# Nanobody mutations against a Cytophagales carrier domain-containing protein

The target is a carrier domain-containing protein from Cytophagales.

Target sequence: MITHKTNSLRQNIAQLIQQQKGIRTSRILTQSFEQLGFDLVDLIDIILAVEHKFEVTIPDEVPLNSVDDFVSFIKGEGAAAPLAVH

Starting nanobody, numbered sequentially along the chain: EVQLVESGGGLVQPGGSLRLSCAASGYTLSDMQGGWYRQAPGKGREFVAAIKDEDGPQYADSVKGRFTISRDNSKNTVYLQMNSLRAEDTAVYYCAAVLNRFRLLYYWGQGTQVTVSS

Predicted structure:
């Protein structure tokens, strides 16, 4: 029953973070990483895990304050228009 | 724009020492949490050490007692003192930083090679 819609992606990322940090997905889906108390090591761990699982590279300066920011990045990567071509 | 530049890598014999530096520009390290990660050939990046605001430093178990992370805010630089180096410490060492936890922007340096070989 898993789909590739935004909600399905959001749940997959939340489950990945739960596996990395041991926090319930209900908290991950409703709270920011600041509210969850993440520090540098926590954030880098989940960035590397997301990059590995979804085979993406998240560039520097992408703001990552919640699961939704990961969702936005991954969806934007797949749907990016050819902006400022130039 | 924030840039992190690592230096201090090189070739060293087992038991030797190296000091890595990570100089930041475009932002003040005192407002960032900084750390070191490393990547050996064929492996993913792994945590080495982190320096946090008022908490003490954190180390991976494999480097505790041998490596020391420190910060010099007047030079906007994070250091990793590596002592008692072993062959398994061979890797590219990357400086990492997270700017302001409410905005959680992260940065990597370009990496500096550390090779421990007889």
């Amino acid at each position: 029953m898993i789909t590739h819609k935004t909600n399905s992606l959001r749940q997959n990322i939340a489950q990945l973070i739960q596996q990395q940090k041991g926090i319930r997905t209900s908290r991950i889906l409703t709270q920011s990483f600041e509210q969850l108390g993440f520090d540098l090591v926590d954030l880098i761990d989940i960035i590397l895990a997301v990059e590995h699982k979804f085979e993406v590279t998240i560039p520097d300066e992408v703001p990552l304050n919640s699961v939704d920011d990961f969702v936005s990045f991954i969806k934007g990567e797949g749907a990016a228009a050819p902006l400022a071509v130039h | 724009e924030v840039q992190l530049v690592e230096s201090g890598g090189g070739l060293v014999q087992p038991g030797g020492s190296l000091r890595l530096s990570c100089a930041a520009s475009g932002y003040t390290l005192s407002d960032m949490q900084g750390g070191w990660y490393r990547q050996a050939p064929g492996k993913g990046r792994e945590f080495v050490a982190a320096i946090k605001d008022e908490d003490g430093p954190q180390y991976a178990d494999s480097v505790k007692g041998r490596f020391t992370i420190s910060r010099d805010n007047s030079k906007n630089t994070v250091y990793l003192q590596m002592n008692s180096l072993r062959a398994e410490d061979t890797a590219v060492y990357y400086c990492a930083a997270v700017l302001n936890r409410f905005r959680l922007l992260y940065y990597w340096g370009q990496g500096t090679q550390v090779t421990v070989s007889s």

All structures and statements about binding here come from computation, not from measurement.

## 1. Positions 50 and 106

The first mutant carries threonine in place of the binder's Ala50 and arginine in place of Tyr106, and predicted affinity is essentially unchanged. Thr50, in CDR2, packs against target Val41, which alanine only grazed. In CDR3, Arg106 keeps the target's Ile47 and Leu64, exchanges Ile44 and Ile58 for Leu43 and Asp60, and hydrogen-bonds to the backbone of Pro59, Asp60 and Val62. Gains and losses may cancel, and the starting sequence remains the working design.

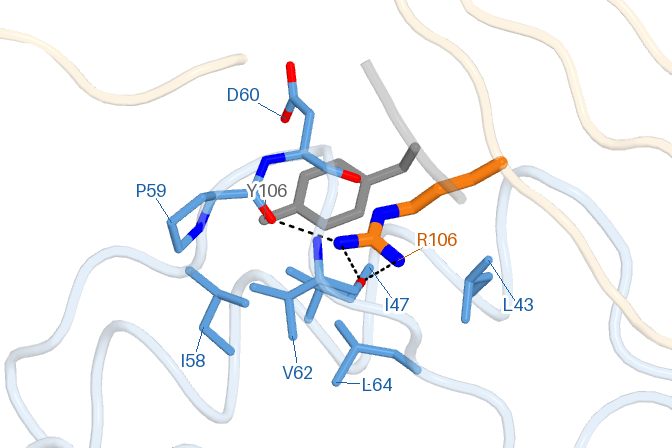
Arginine in place of Tyr106 near target Leu43, Ile47, Asp60 and Leu64, with the old side chain gray, the new one orange and target residues blue. The close-ups each come from a single predicted structure, whose polar contacts are dashed; the text goes by what most predictions agree on, which may be fewer bonds.

## 2. Positions 34 and 98

With asparagine in place of Gly34 and isoleucine in place of Val98, the score is about level. Position 34, in CDR1, only brushes target Leu40 either way. Ile98, in CDR3, keeps Leu40 but trades Leu43 for Asp39 on the target. Neither mutation is kept.

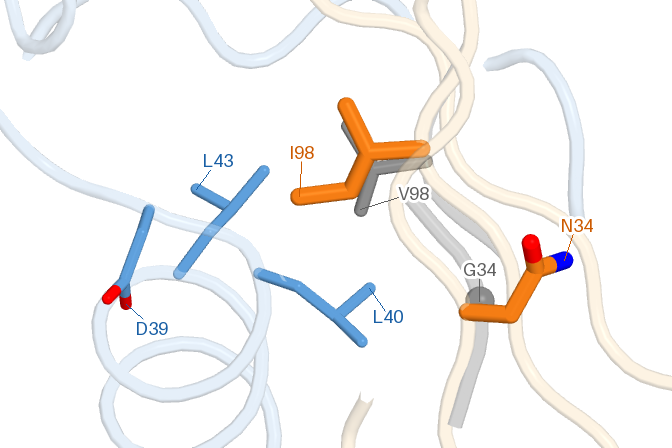
Isoleucine in place of Val98 and asparagine in place of Gly34, with target Asp39, Leu40 and Leu43.

## 3. Positions 96 and 105

A mutant with asparagine in place of Ala96 and isoleucine in place of Leu105, both in CDR3, is predicted to bind more weakly. Ala96 lay at the edge of target Leu40, and Leu105 rested on target Pro63. No reliable complex emerges, so contacts cannot explain the decline.

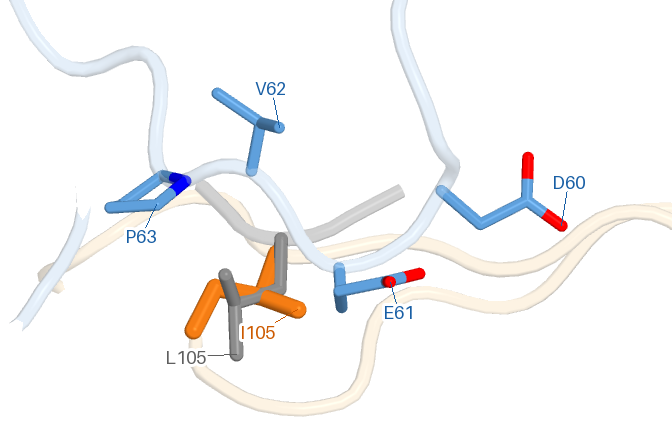
Isoleucine in place of Leu105, with target Asp60 through Pro63.

## 4. Positions 96 and 107

Glycine in place of Ala96, together with phenylalanine in place of Tyr107, decreases predicted affinity. The original residues made only marginal contact, Ala96 with target Leu40 and Tyr107 with target Asp60 and Glu61. The mutant's placement is uncertain. Glycine might loosen the base of CDR3, but its effect is not isolated.

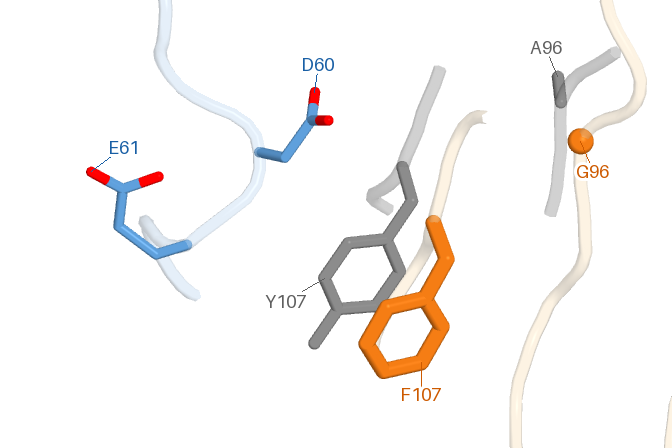
Phenylalanine in place of Tyr107 and glycine in place of Ala96, with target Asp60 and Glu61.

## 5. Positions 35 and 58

Phenylalanine in place of Gly35 and methionine in place of Gln58 give a mutant that is inferior by the score. These CDR1 and CDR2 positions previously skimmed target Leu40 and Val41, respectively. A ring may not fit where glycine sat, though without a dependable model this is conjecture.

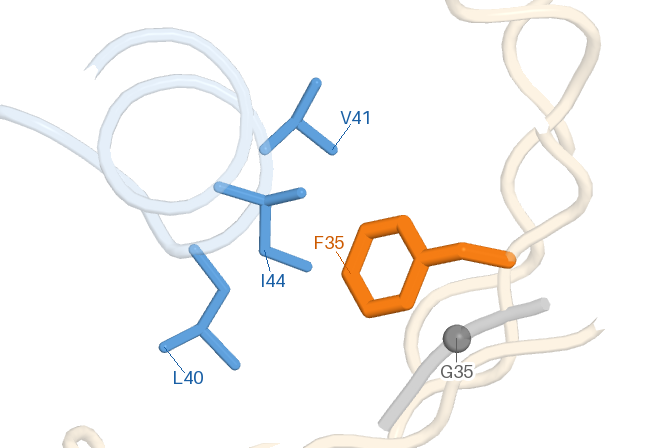
Phenylalanine in place of Gly35, with target Leu40, Val41 and Ile44.

## 6. Position 98

With leucine in place of Val98 as its only mutation, the nanobody is predicted to bind more tightly. Leu98 packs against target Asp39 and Leu40, whereas valine met Leu40 and Leu43. Isoleucine reached the same partners in mutant 2 without a net gain, so leucine's shape may matter more than which residues it touches. This becomes the working design.

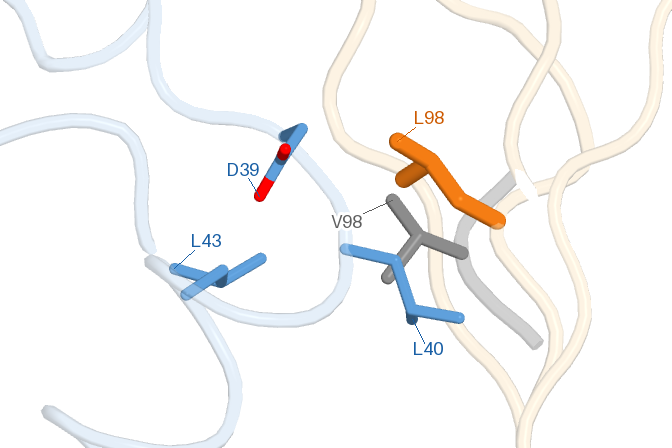
Leucine in place of Val98, with target Asp39, Leu40 and Leu43.

## 7. Positions 105 and 106

Tyrosine in place of Leu105 and valine in place of Tyr106 increase predicted affinity greatly. Leu105 had no consistent partner in the working design, but Tyr105 lies along the target's Glu61, Val62 and Pro63. Val106 gives up contacts with target Pro59, Asp60 and Leu64 and sits on the hydrophobic helix residues Leu43, Ile44 and Ile47.

Elsewhere, the binder's Leu98 and Leu104 reach target Leu43 and Asn100 hydrogen-bonds to target Glu34, while two framework residues leave target Leu48. A broad ring on the loop and a compact side chain on the helix plausibly seat CDR3 better. Both mutations are carried forward, with their separate contributions unknown.

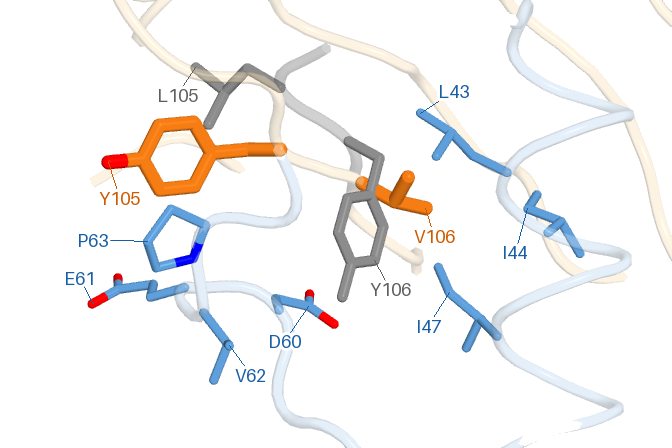
Valine in place of Tyr106 and tyrosine in place of Leu105, with target Leu43, Ile44, Ile47 and Asp60 through Pro63.

## 8. Positions 52 and 103

The mutant with leucine in place of Lys52 and glutamine in place of Arg103 is superior by the score. In CDR2, Leu52 forfeits a salt bridge to target Asp39 but still packs there and adds Val41. Gln103, in CDR3, keeps target Pro63 and adds Asn65. The extra packing may outweigh an ion pair, which must compete with water. Both mutations enter the working design.

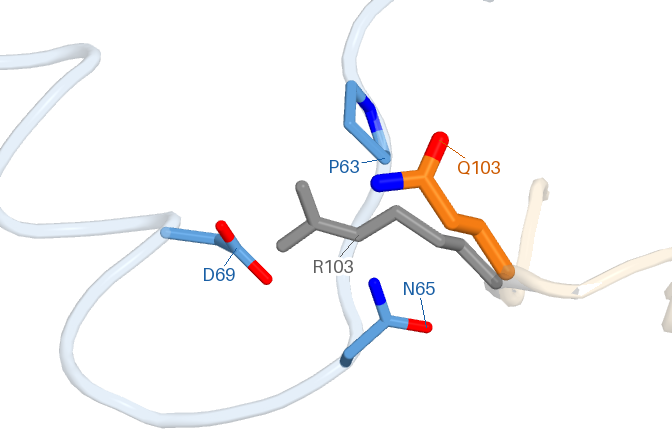
Glutamine in place of Arg103, with target Pro63, Asn65 and Asp69.

## 9. Positions 103 and 107

Predicted affinity decreases with tryptophan in place of Gln103 and histidine in place of Tyr107. Position 103 still meets target Pro63 and Asn65, and position 107 still meets target Asp60. The unchanged partners leave the decline unexplained.

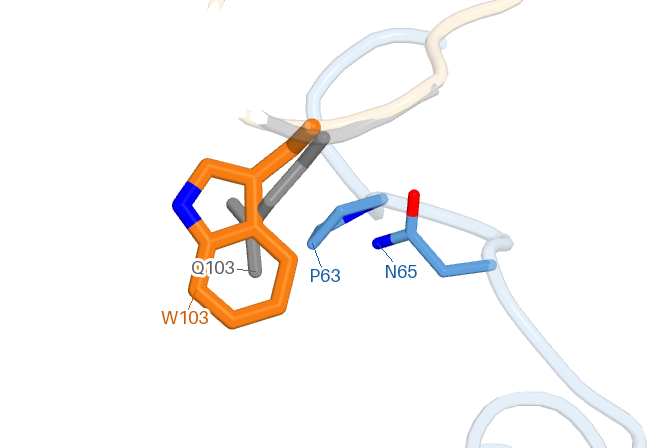
Tryptophan in place of Gln103, with target Pro63 and Asn65.

## 10. Positions 52 and 105

With isoleucine in place of Leu52 and serine in place of Tyr105, the binder is predicted to bind more weakly. Ile52 keeps target Asp39 but loses Val41. Serine hardly reaches the target's Glu61 to Pro63 stretch, and the binder's Gln103 slips off target Asn65. Reduced packing at either site could be responsible.

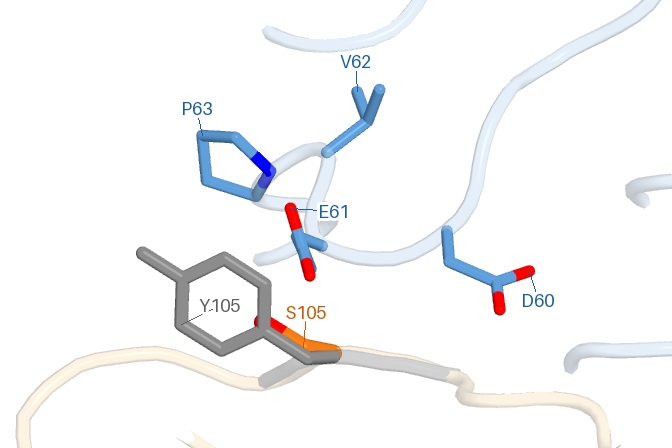
Serine in place of Tyr105, with target Asp60 through Pro63.

## 11. Positions 100 and 107

Lysine in place of Asn100 and asparagine in place of Tyr107 decrease predicted affinity sharply. Asn100 hydrogen-bonded to target Glu34, and Tyr107 packed against target Asp60. Although lysine could in principle pair with glutamate, the prediction settles on no trustworthy arrangement, and the cause stays open.

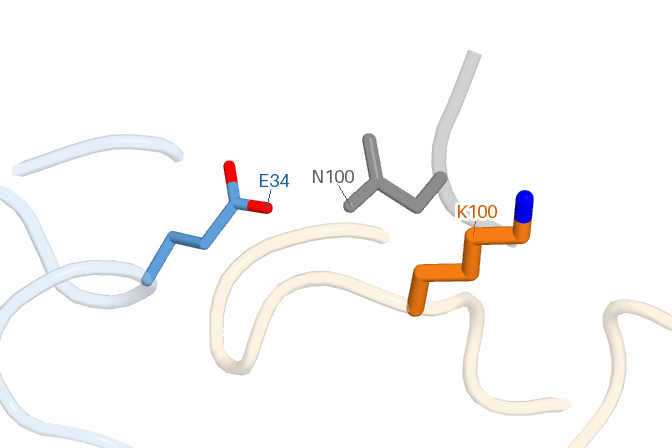
Lysine in place of Asn100 near target Glu34, with the mutant laid onto the earlier design's pose.

## 12. Positions 103 and 105

A mutant bearing asparagine in place of Gln103 and histidine in place of Tyr105 is far inferior by the score. Asn103 hydrogen-bonds to target Asn65, and His105 to the backbone of target Asp60, but both leave Pro63, and His105 also leaves Val62. The binder's Phe47 loses target Val41, and Asn100 loses its bond to target Glu34. The new hydrogen bonds apparently do not repay these losses.

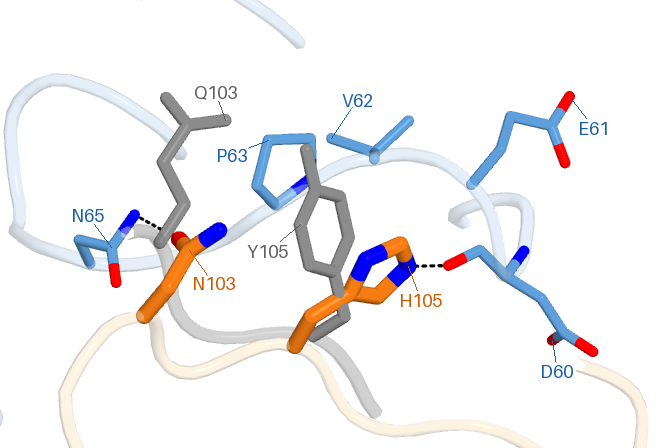
Histidine in place of Tyr105 and asparagine in place of Gln103, with target Asp60 through Pro63 and Asn65.

## 13. Position 104

Arginine in place of Leu104 decreases predicted affinity. The main chain at this CDR3 position keeps its hydrogen bonds to target Leu64 and Asn65. Arginine adds contact with target Glu34 and a bond to the backbone of Phe38, while the binder's Asn100 loses Glu34. Placing a charge near the target's hydrophobic Phe33 and Leu43 may cost more than these contacts return.

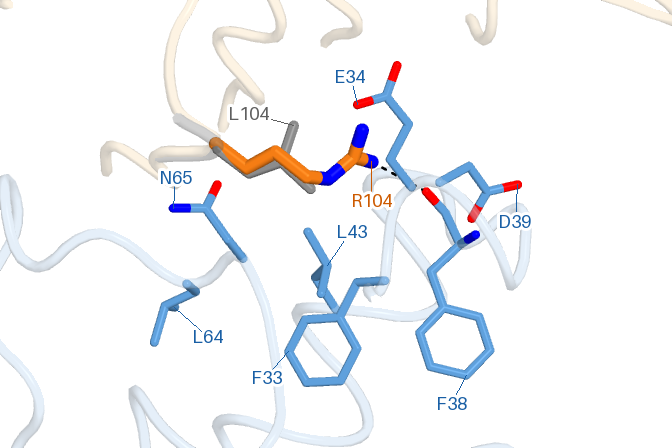
Arginine in place of Leu104, with target Phe33, Glu34, Phe38, Leu43, Leu64 and Asn65.

## 14. Positions 33 and 98

With leucine in place of Gln33 and isoleucine in place of Leu98, the nanobody is predicted to bind much more weakly. Gln33, in CDR1, hydrogen-bonded to the backbone of target Leu40, which a leucine side chain cannot do. Both positions still touch Leu40 but lose target Asp39. The missing bond is a plausible cause, though Ile98 may contribute.

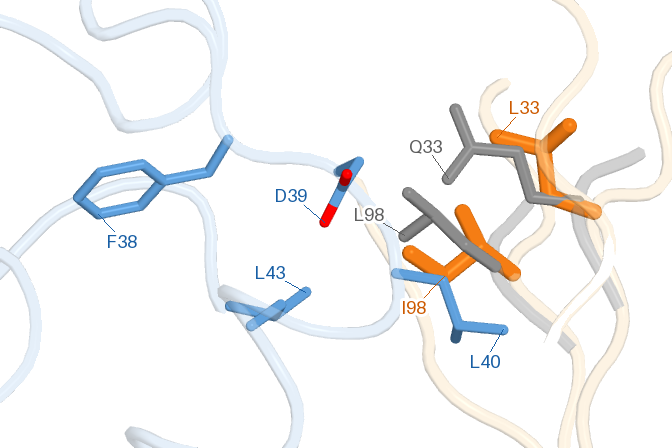
Isoleucine in place of Leu98 and leucine in place of Gln33, with target Phe38, Asp39, Leu40 and Leu43.

## 15. Positions 34 and 105

Valine in place of Gly34, paired with arginine in place of Tyr105, is inferior by the score. Val34 stays as peripheral to target Leu40 as glycine was. Arg105 keeps target Glu61 and Pro63 but loses Val62 and forms no salt bridge. A flexible chain probably covers this loop less well than a ring.

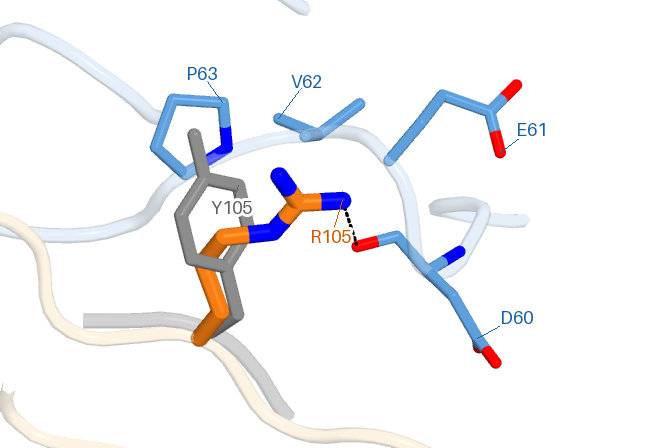
Arginine in place of Tyr105, with target Asp60 through Pro63.

## 16. Positions 29 and 33

Predicted affinity holds roughly steady with valine in place of Leu29 and glutamate in place of Gln33. Position 29, in CDR1, has no stable target contact in either form. Glu33 loses packing against target Leu40 but preserves Asp39 contact and the bond to the Leu40 backbone. Taken with mutant 14, this suggests that the bond matters more than the packing. Neither mutation is adopted.

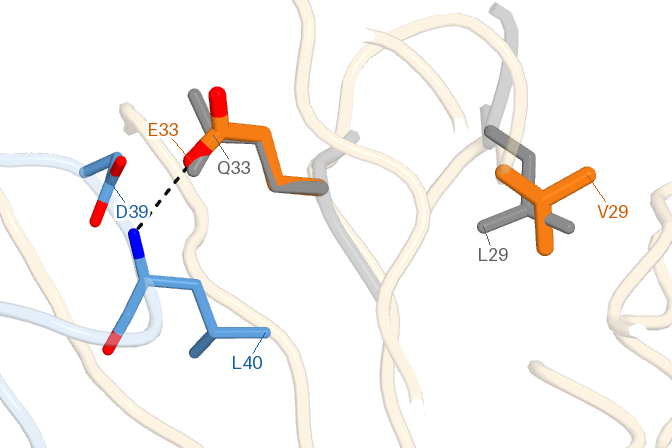
Glutamate in place of Gln33 and valine in place of Leu29, with target Asp39 and Leu40.

## 17. Position 58

Lysine in place of Gln58 leaves the score about the same. Glutamine had no lasting partner, while Lys58 forms a salt bridge with target Asp39. As mutant 8 suggested, an ion pair with this aspartate seems to offer little, and Gln58 stays.

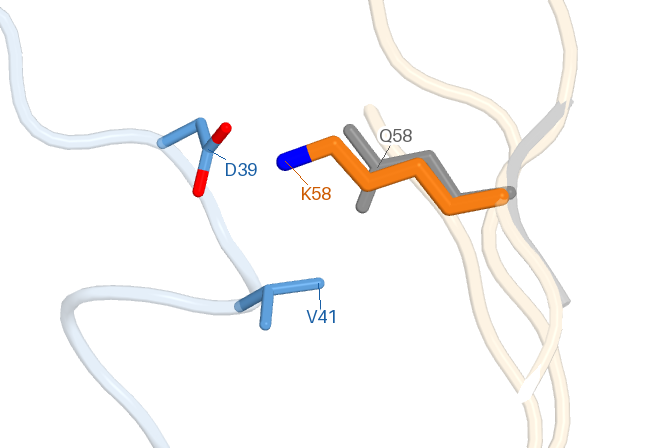
Lysine in place of Gln58, with target Asp39 and Val41.

## 18. Positions 52 and 105

Serine in place of Leu52 and asparagine in place of Tyr105 bring a large decrease in predicted affinity. Ser52 loses both target Asp39 and Val41. Asn105 touches target Pro63 and bonds to the Glu61 backbone but misses Val62. The binder's Asn100 and Gln103 also lose their partners, suggesting that the smaller polar residues unsettle the wider interface.

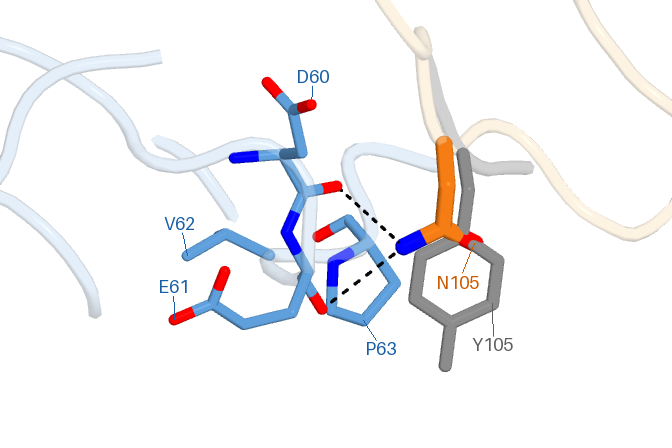
Asparagine in place of Tyr105, with target Asp60 through Pro63.

## 19. Positions 34 and 104

The mutant with valine in place of Gly34 and isoleucine in place of Leu104 is predicted to bind more tightly. Val34 still only skims target Leu40, and Ile104 keeps the main-chain bonds to target Leu64 and Asn65. The binder's Gln103 gains a hydrogen bond to Asn65, while Leu98 loses target Asp39 and Asn100 loses target Glu34. These shifts do not clearly explain the gain, although β-branched residues might stiffen the loops. Both mutations are kept.

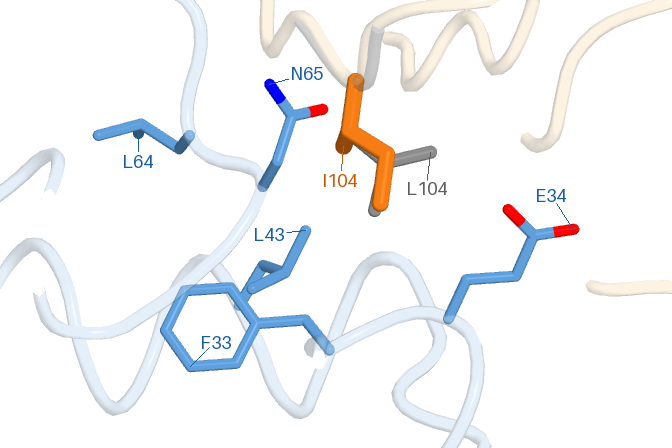
Isoleucine in place of Leu104, with target Phe33, Glu34, Leu43, Leu64 and Asn65.

## The resulting design and the target's preferences

Mutant 19 is the best design overall, far superior to the start by the score and with a confidently modelled interface. Its acquired residues are Val34, Leu52, Leu98, Gln103, Ile104, Tyr105 and Val106.

Final sequence: EVQLVESGGGLVQPGGSLRLSCAASGYTLSDMQVGWYRQAPGKGREFVAAILDEDGPQYADSVKGRFTISRDNSKNTVYLQMNSLRAEDTAVYYCAALLNRFQIYVYWGQGTQVTVSS

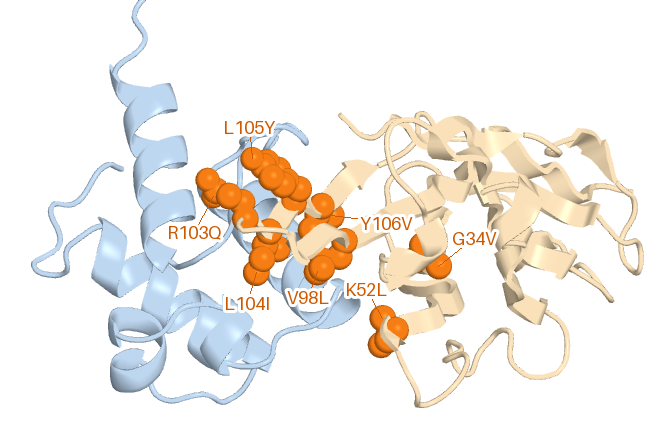
The final complex, with the target pale blue, the binder pale orange and side chains that differ from the start as orange spheres.

On the target's helix, the predictions favor aliphatic packing: binder Leu98 on Leu40 and Leu43, Val106 on Leu43, Ile44 and Ile47, and Leu52 on Val41. The binder's framework residues Tyr37, Arg45, Phe47 and Trp108 complete this surface. Binder position 33 appears to need a polar group, such as glutamine's, that can bond to the target Leu40 backbone.

Along the target's Asp60 to Asn65 loop, the predictions favor binder Tyr105 across Glu61, Val62 and Pro63, Gln103 at Pro63 and Asn65, and Tyr107 at Asp60. Position 104 suits an aliphatic residue whose main chain bonds to target Leu64 and Asn65.

The predictions disfavor arginine at binder position 104 and show no benefit from adding a salt bridge to target Asp39. With the caution that these mutations were tested only in pairs, they also argue against leucine at 33, phenylalanine at 35, serine at 52, and replacing Ala96, Tyr105 or Tyr107.